The target is a lipoyl-binding domain-containing protein from Bacillota, or possibly one domain of it: MMVEVQVPMIGQSGMDVKIEVWLAEEGAHIEKGEPLYELSNEKLNQEIESPATGILVKILVPEGETVAVGDILAHIEE

The starting design is a 92-residue minibinder: KVERLIAELEVLEEVWKRRVAEAEGRGEAEAAKRARLTRAAIKRLPSQNKRLIREPLEDLVSDEELEDNFRRSFAKVGAPDLGERMVAIVRQ

Co-folded model of the target and the binder:
């Protein structure tokens, strides 16, 4: 089953957020609740946990890219 | 000093990437999980401590503060020896 990792709602809408760092690599096993990536804006960094257990099969948005709430960042195969 | 800290973090990341692969290859799920968490801790340190990539002002970022951050980060994942290794570099 493919799980789409989406940008969560953080703070007020309209703020630019950026992928600061991916904490796992493509092909890695990851468990639900483990740190997966960080988002940042001018005021905060926020660590985002994996929503699912499985293989991180594809990262769609690399580090440094600006994203919006609901954007698909990656796929996890359960 | 900052360059040495960053270089050491890069070395540690590669070591722990290999350790994840080894534990997974042996089917040791708990050891693999601990290794993944340790690797994540290493990889997030520059972003969590943006001062690590700049020479800090003494009053704003002390060596003691950096040492404490290293110790806490690695103790959280059960790897306090790595924290002490980074502390040793700060003290050089």
């Amino acid at each position: 089953m493919m799980v789409e990792v989406q940008v969560p709602m953080i703070g007020q809408s309209g703020m630019d957020v950026k992928i600061e760092v991916w904490l796992a690599e493509e092909g890695a096993h990851i468990e639900k609740g483990e740190p997966l990536y960080e988002l940042s804006n001018e005021k905060l960094n926020q660590e985002i946990e994996s929503p699912a257990t499985g293989i991180l099969v594809k990262i769609l948005v690399p580090e440094g890219e600006t994203v919006a709430v609901g954007d698909i960042l990656a796929h996890i195969e359960e | 000093k900052v360059e040495r800290l960053i270089a050491e973090l890069e070395v540690l990341e590669e070591v722990w990437k290999r350790r994840v692969a080894e534990a997974e290859g042996r089917g040791e799920a708990e050891a693999a999980k601990r290794a993944r968490l340790t690797r994540a801790a290493i990889k997030r340190l520059p972003s969590q401590n943006k001062r690590l990539i700049r020479e800090p002002l003494e009053d704003l970022v002390s060596d003691e503060e950096l040492e404490d951050n290293f110790r806490r980060s690695f103790a959280k994942v059960g790897a306090p020896d790595l924290g002490e290794r980074m502390v040793a570099i700060v003290r050089q």

All structures and binding outcomes here are computed, and none has been measured experimentally.

The site is a largely acidic surface of strands and loops, where target glutamates such as E20, E25, E31, E34, E38 and E47 accompany the nonpolar V21, L23 and P35. The binder meets it mainly with helix 2. Binder K33, R36, R39 and R44 form salt bridges, L37 rests on target P35, and S47 hydrogen-bonds to target E38. Binder K43 lies across target V21 and L23 and hydrogen-bonds to the W22 backbone. From helix 1, K17 pairs with target E25, a charge that binder E13 also approaches. Each variant is made from the baseline, the best design so far.

With R44M/S47T, computed binding goes down. Binder R44 had lain against target E38 and paired with E47. Methionine cannot keep that salt bridge, and threonine adds a methyl group beside the hydroxyl that bonded to E38. The variant has no reliable placement, and either replacement could be responsible.

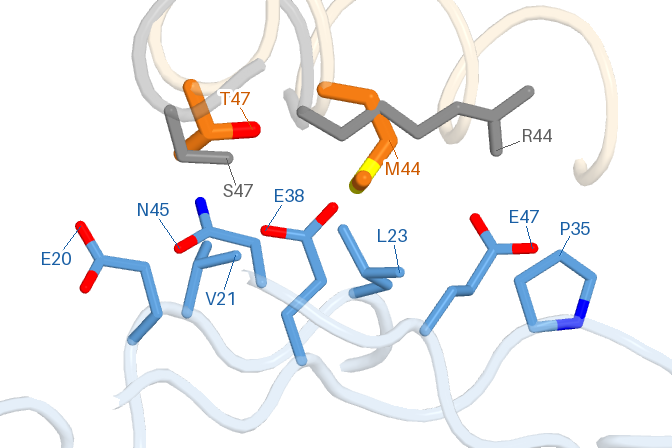
R44M/S47T near target E38 and E47, with old side chains gray, new ones orange and target residues blue. These views use one predicted model apiece and draw its polar contacts as dashes; the discussion ignores those that don't recur across predictions.

R4A/R44L sends computed binding up and becomes the baseline. Binder L44 gives up the bridge to target E47 but nestles against L23, E38 and E47, so a compact nonpolar side chain may suit this spot. Binder L37 gains contact with target E34, while binder K33 loses its bridge and R39 its packing. Position 4, in helix 1, makes no lasting target contact, though its share of the gain cannot be separated.

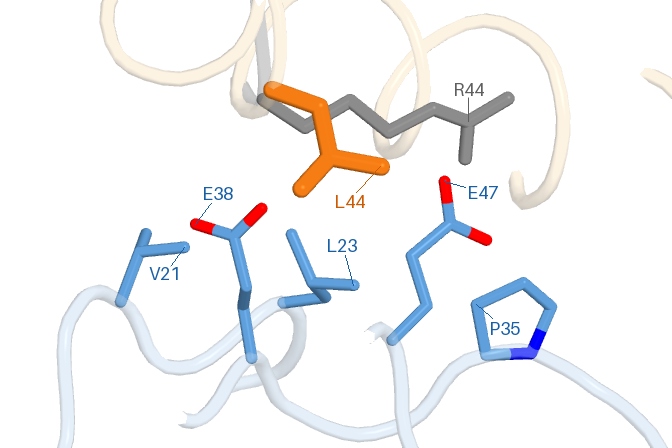
R44L among target L23, E38 and E47.

Computed binding goes down sharply with K17E/R36Q. Binder K17 only grazed target E25, but glutamate there would bring like charges together. Binder R36 lay on target H29 and bridged both E31 and E34, charge pairings that neutral glutamine cannot supply. No dependable complex emerges.

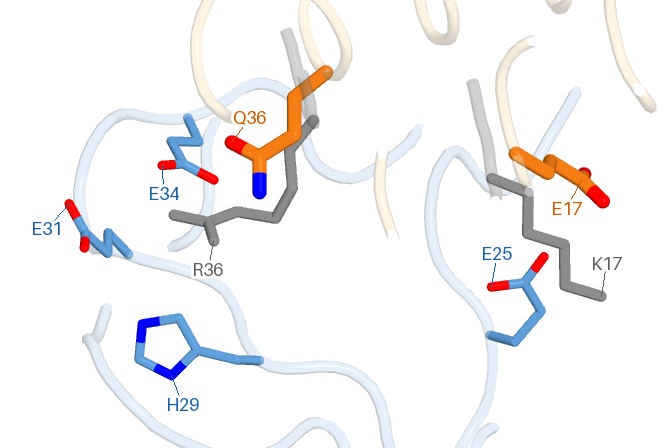
K17E/R36Q with target E25, H29, E31 and E34.

The single replacement R39H takes computed binding far down. Binder R39 formed a salt bridge with target E25, and histidine is shorter and mostly uncharged. Losing that pairing may be why this variant finds no convincing position on the target.

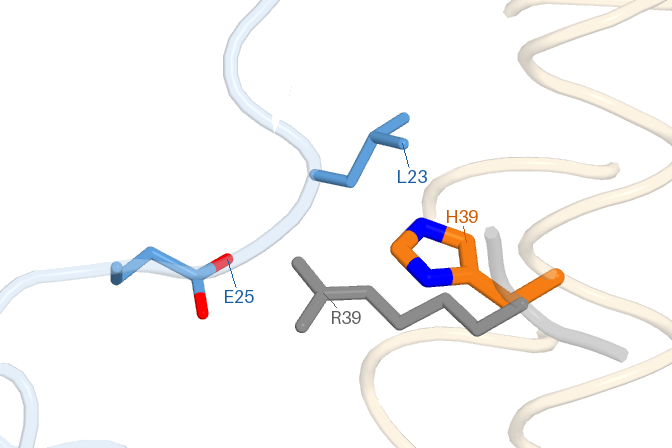
R39H beside target L23 and E25.

With P46I, computed binding goes up, and the replacement is kept. Neither residue holds a target contact. Proline lacks the backbone hydrogen that a helix normally uses for bonding, so removing it plausibly steadies helix 2. Along that helix, K33 regains target E31, R36 hydrogen-bonds to the backbone of target H29, and R51 meets target N45, although A40 leaves target L23.

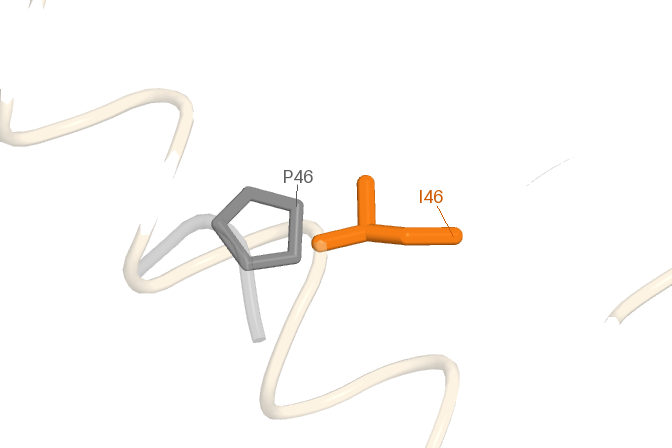
P46I in binder helix 2, with no target residue close enough to draw.

For R39D/L44M, computed binding goes down steeply. Aspartate puts a negative charge where binder R39 paired with target E25, and flexible methionine replaces the leucine seated on target L23, E38 and E47. Repulsion is a likely contributor, but there is no trustworthy structure in which to check.

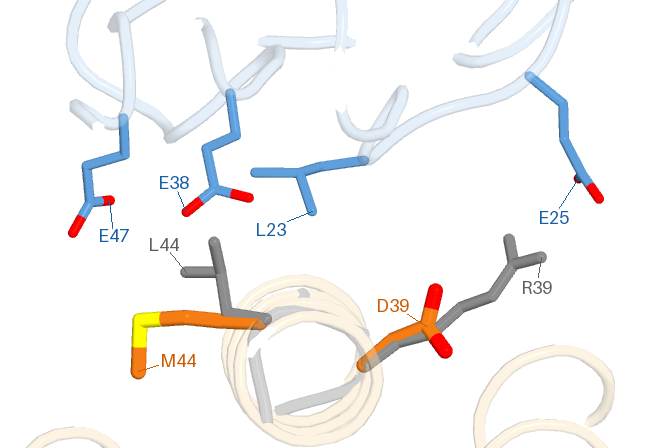
R39D/L44M facing target L23, E25, E38 and E47.

K33E/R54A brings computed binding down by a wide margin. In the baseline, binder K33 pairs with target E31, and binder R54, far along helix 2, pairs with target E20 despite the nearby positive K18. Reversing one charge and deleting the other probably loosens both ends of the interface, and the binder's placement becomes uncertain.

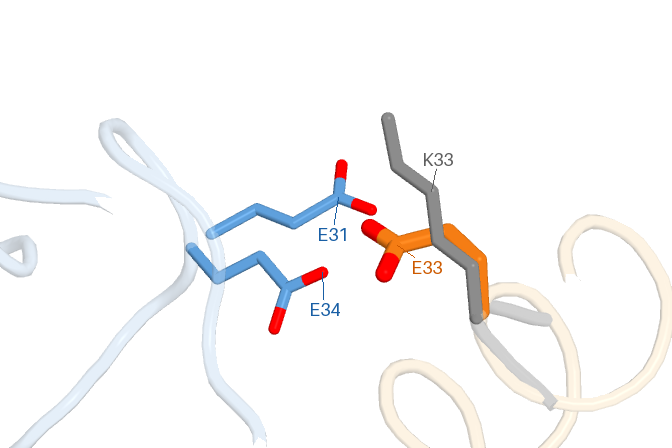
K33E opposite target E31 and E34.

Computed binding goes a long way down with K17D/L44R. Binder K17 bridges to target E25 in this baseline, and aspartate would be expected to repel it. Position 44 trades its nonpolar leucine for the original arginine. No clear binding mode results, so restoring that positive charge does not carry the pair.

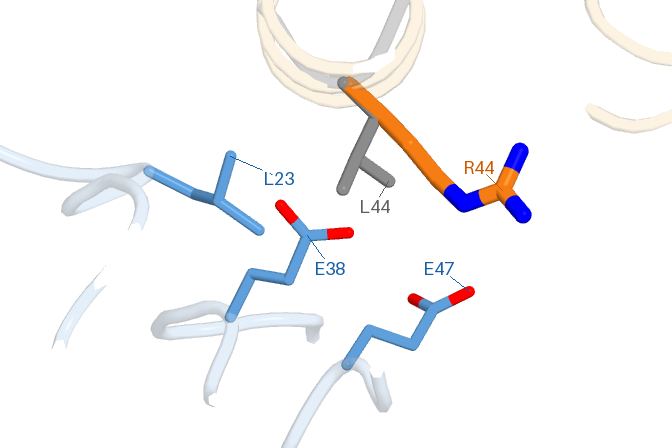
L44R near target L23, E38 and E47.

Under R36K/L44I, computed binding goes down heavily. Both replacements are conservative, yet the complex is no longer well defined. Lysine lacks the broad, flat head with which binder R36 engaged target H29, E31 and E34 at once. Isoleucine branches closer to the backbone than leucine and may sit differently on target L23. Shape appears to matter at one position or both.

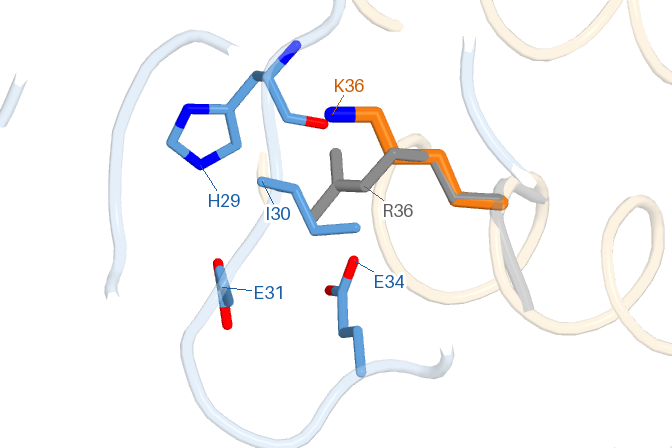
R36K alongside target H29, I30, E31 and E34.

V20A/R34H/E55D/P56G moves computed binding up, and all four replacements join the baseline. Binder position 20 lies in helix 1, positions 34 and 55 in helix 2, and position 56 in a loop. None touches the target consistently before or after, so the contacts do not explain the gain.

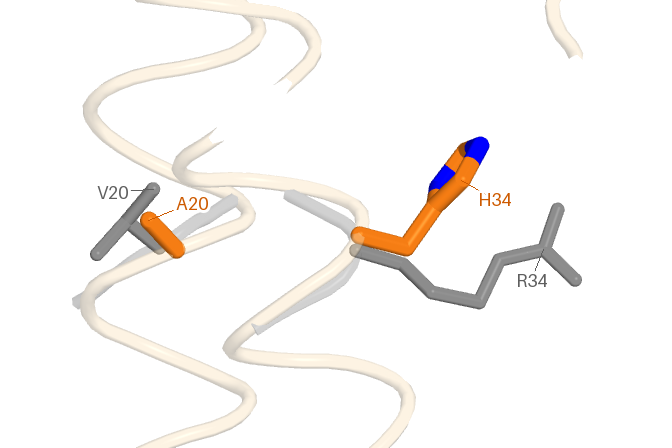
V20A/R34H in the binder, with no target residue near enough to show.

V15I/G25A leaves computed binding about level. Each replacement adds a carbon at a helix 1 position that has no persistent target contact in either form. The baseline stays as it is.

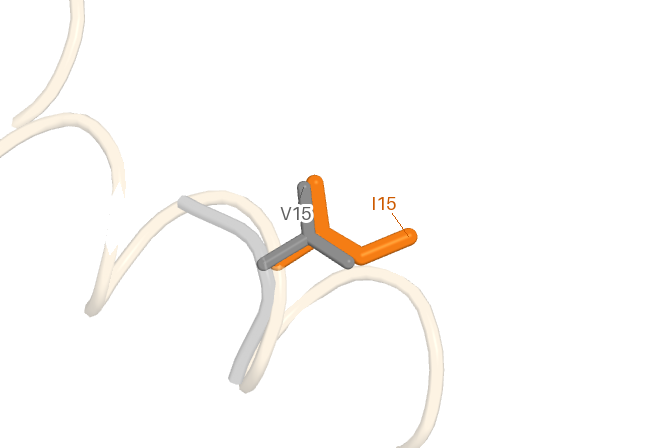
V15I in binder helix 1, with no target residue within drawing range.

With V15I/R39H, computed binding goes up, giving a new baseline. Binder H39 rests against target E25 in place of the arginine's salt bridge, while I15 makes no stable contact. Binder K17 now also presses on E25, binder E13 comes near that like charge, and binder A40 returns to target L23. R39H alone fared badly earlier, so its effect seems to depend on context: I15, the replacements kept since then, or both may let histidine fit.

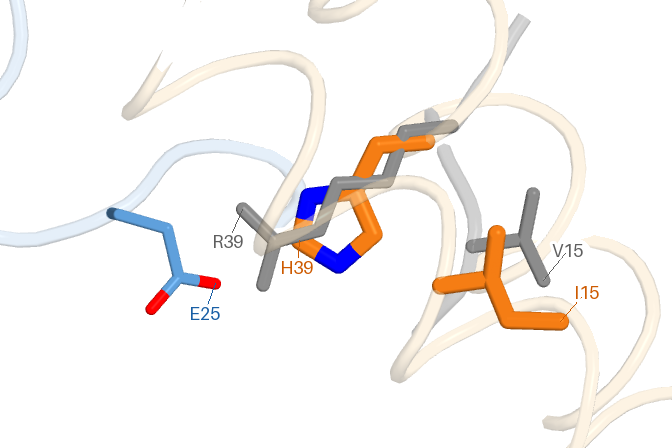
V15I/R39H with target E25.

R36F/L37T drives computed binding far down. Binder R36 had held target H29, E31 and E34, with binder L37 also against E34. The binder now docks differently, with F36 on target E38, N45, Q46 and E47, and T37 hydrogen-bonded to target E38 and N45. The shift suggests that the original pair helps set where helix 2 lies.

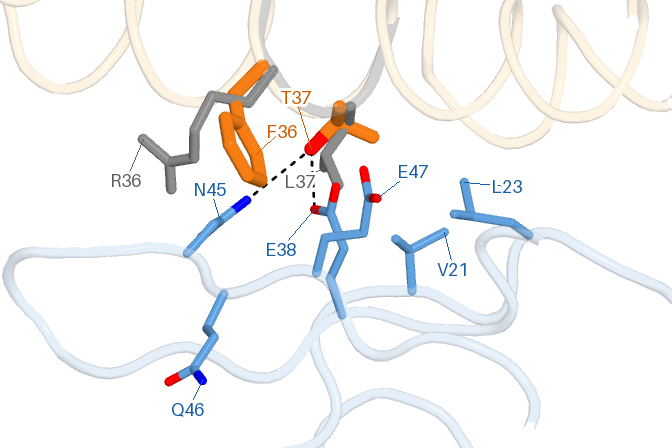
R36F/L37T with target E38, N45, Q46 and E47.

Computed binding goes down greatly for K17F/L44F. One phenylalanine removes the salt bridge from binder K17 to target E25. The other puts a large ring where binder L44 touched target E38, possibly crowding it, though the predicted arrangement is too uncertain to tell.

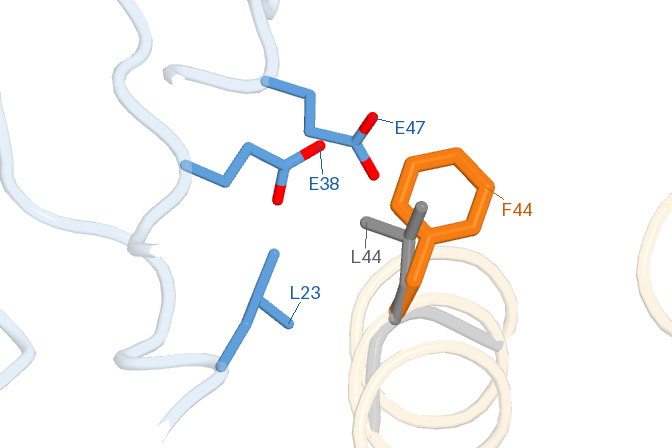
L44F beside target L23, E38 and E47.

With K17H/L37N/K43I/R51Y, computed binding goes down sharply and no credible complex forms. The binder loses the charges that paired K17 and K43 with target E25, and R51 with target E20 and E38. Isoleucine also cannot copy the lysine's hydrogen bond to target W22, and polar asparagine replaces the leucine on target E34. No single replacement can be assigned the loss.

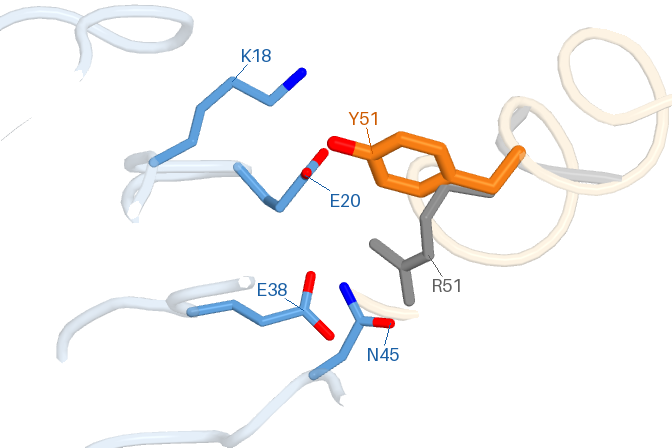
R51Y among target K18, E20, E38 and N45.

R36W/L37Y/K43Q/S47D pulls computed binding down a great deal. Bulky rings replace the binder residues that met target E34, and glutamine removes the charge paired with target E25. Aspartate brings an acid to where binder S47 touched target V21 and hydrogen-bonded to E38. Crowding and poorer charge matching could both explain why the binder has no settled position.

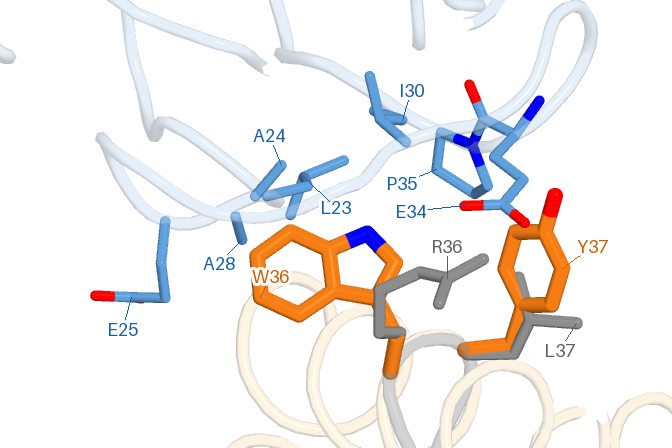
R36W/L37Y near target L23, E25, E34 and P35.

For R54N alone, computed binding goes down steeply. Short, neutral asparagine should ease repulsion from target K18, but it forfeits the salt bridge to target E20, and the docking becomes unreliable. That bridge apparently outweighs the cost of the neighboring like charge.

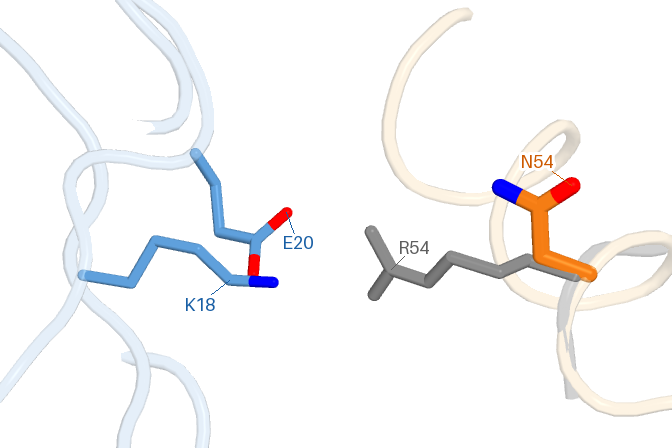
R54N next to target K18 and E20.

The best design carries R4A/V15I/V20A/R34H/R39H/R44L/P46I/E55D/P56G. Its computed binding is far above the start's, and its interface is predicted with confidence: KVEALIAELEVLEEIWKRRAAEAEGRGEAEAAKHARLTHAAIKLLISQNKRLIRDGLEDLVSDEELEDNFRRSFAKVGAPDLGERMVAIVRQ

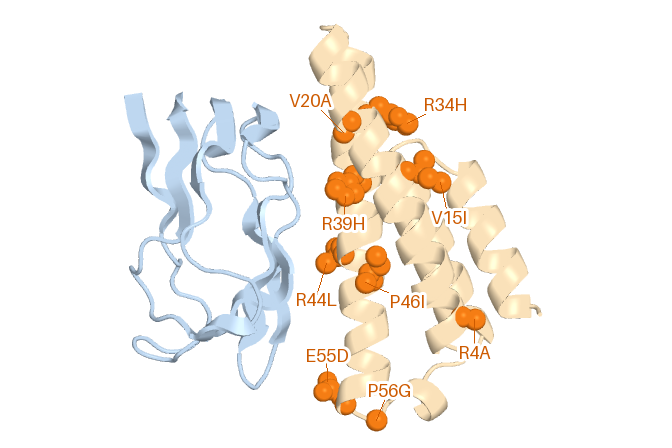
The final complex, with the target pale blue, the binder pale orange and side chains that differ from the start as orange spheres.

The predictions favor a helix that lines up long, positive side chains with the target's glutamates. Binder K33 meets target E31, R36 spans target H29, E31 and E34, R51 reaches target E20 and E38, and K17 and K43 share target E25. Binder R54, on target E20, has the most direct support, since the others change only in combination.

Between these charges, the favored design places small or compact residues: L37 on target E34, A40 on target L23 and P35, L44 on target E38, and S47 hydrogen-bonded to that same glutamate. Binder position 39 takes arginine or, in a suitable background, histidine. Away from the contacts, isoleucine is favored over proline at binder position 46.

The predictions disfavor variants that turn acids toward the target's glutamates, strip away the outer salt bridges, or put aromatic rings at binder positions 36, 37 or 44. Even the conservative pair R36K/L44I fares poorly, so side-chain shape deserves as much care as charge.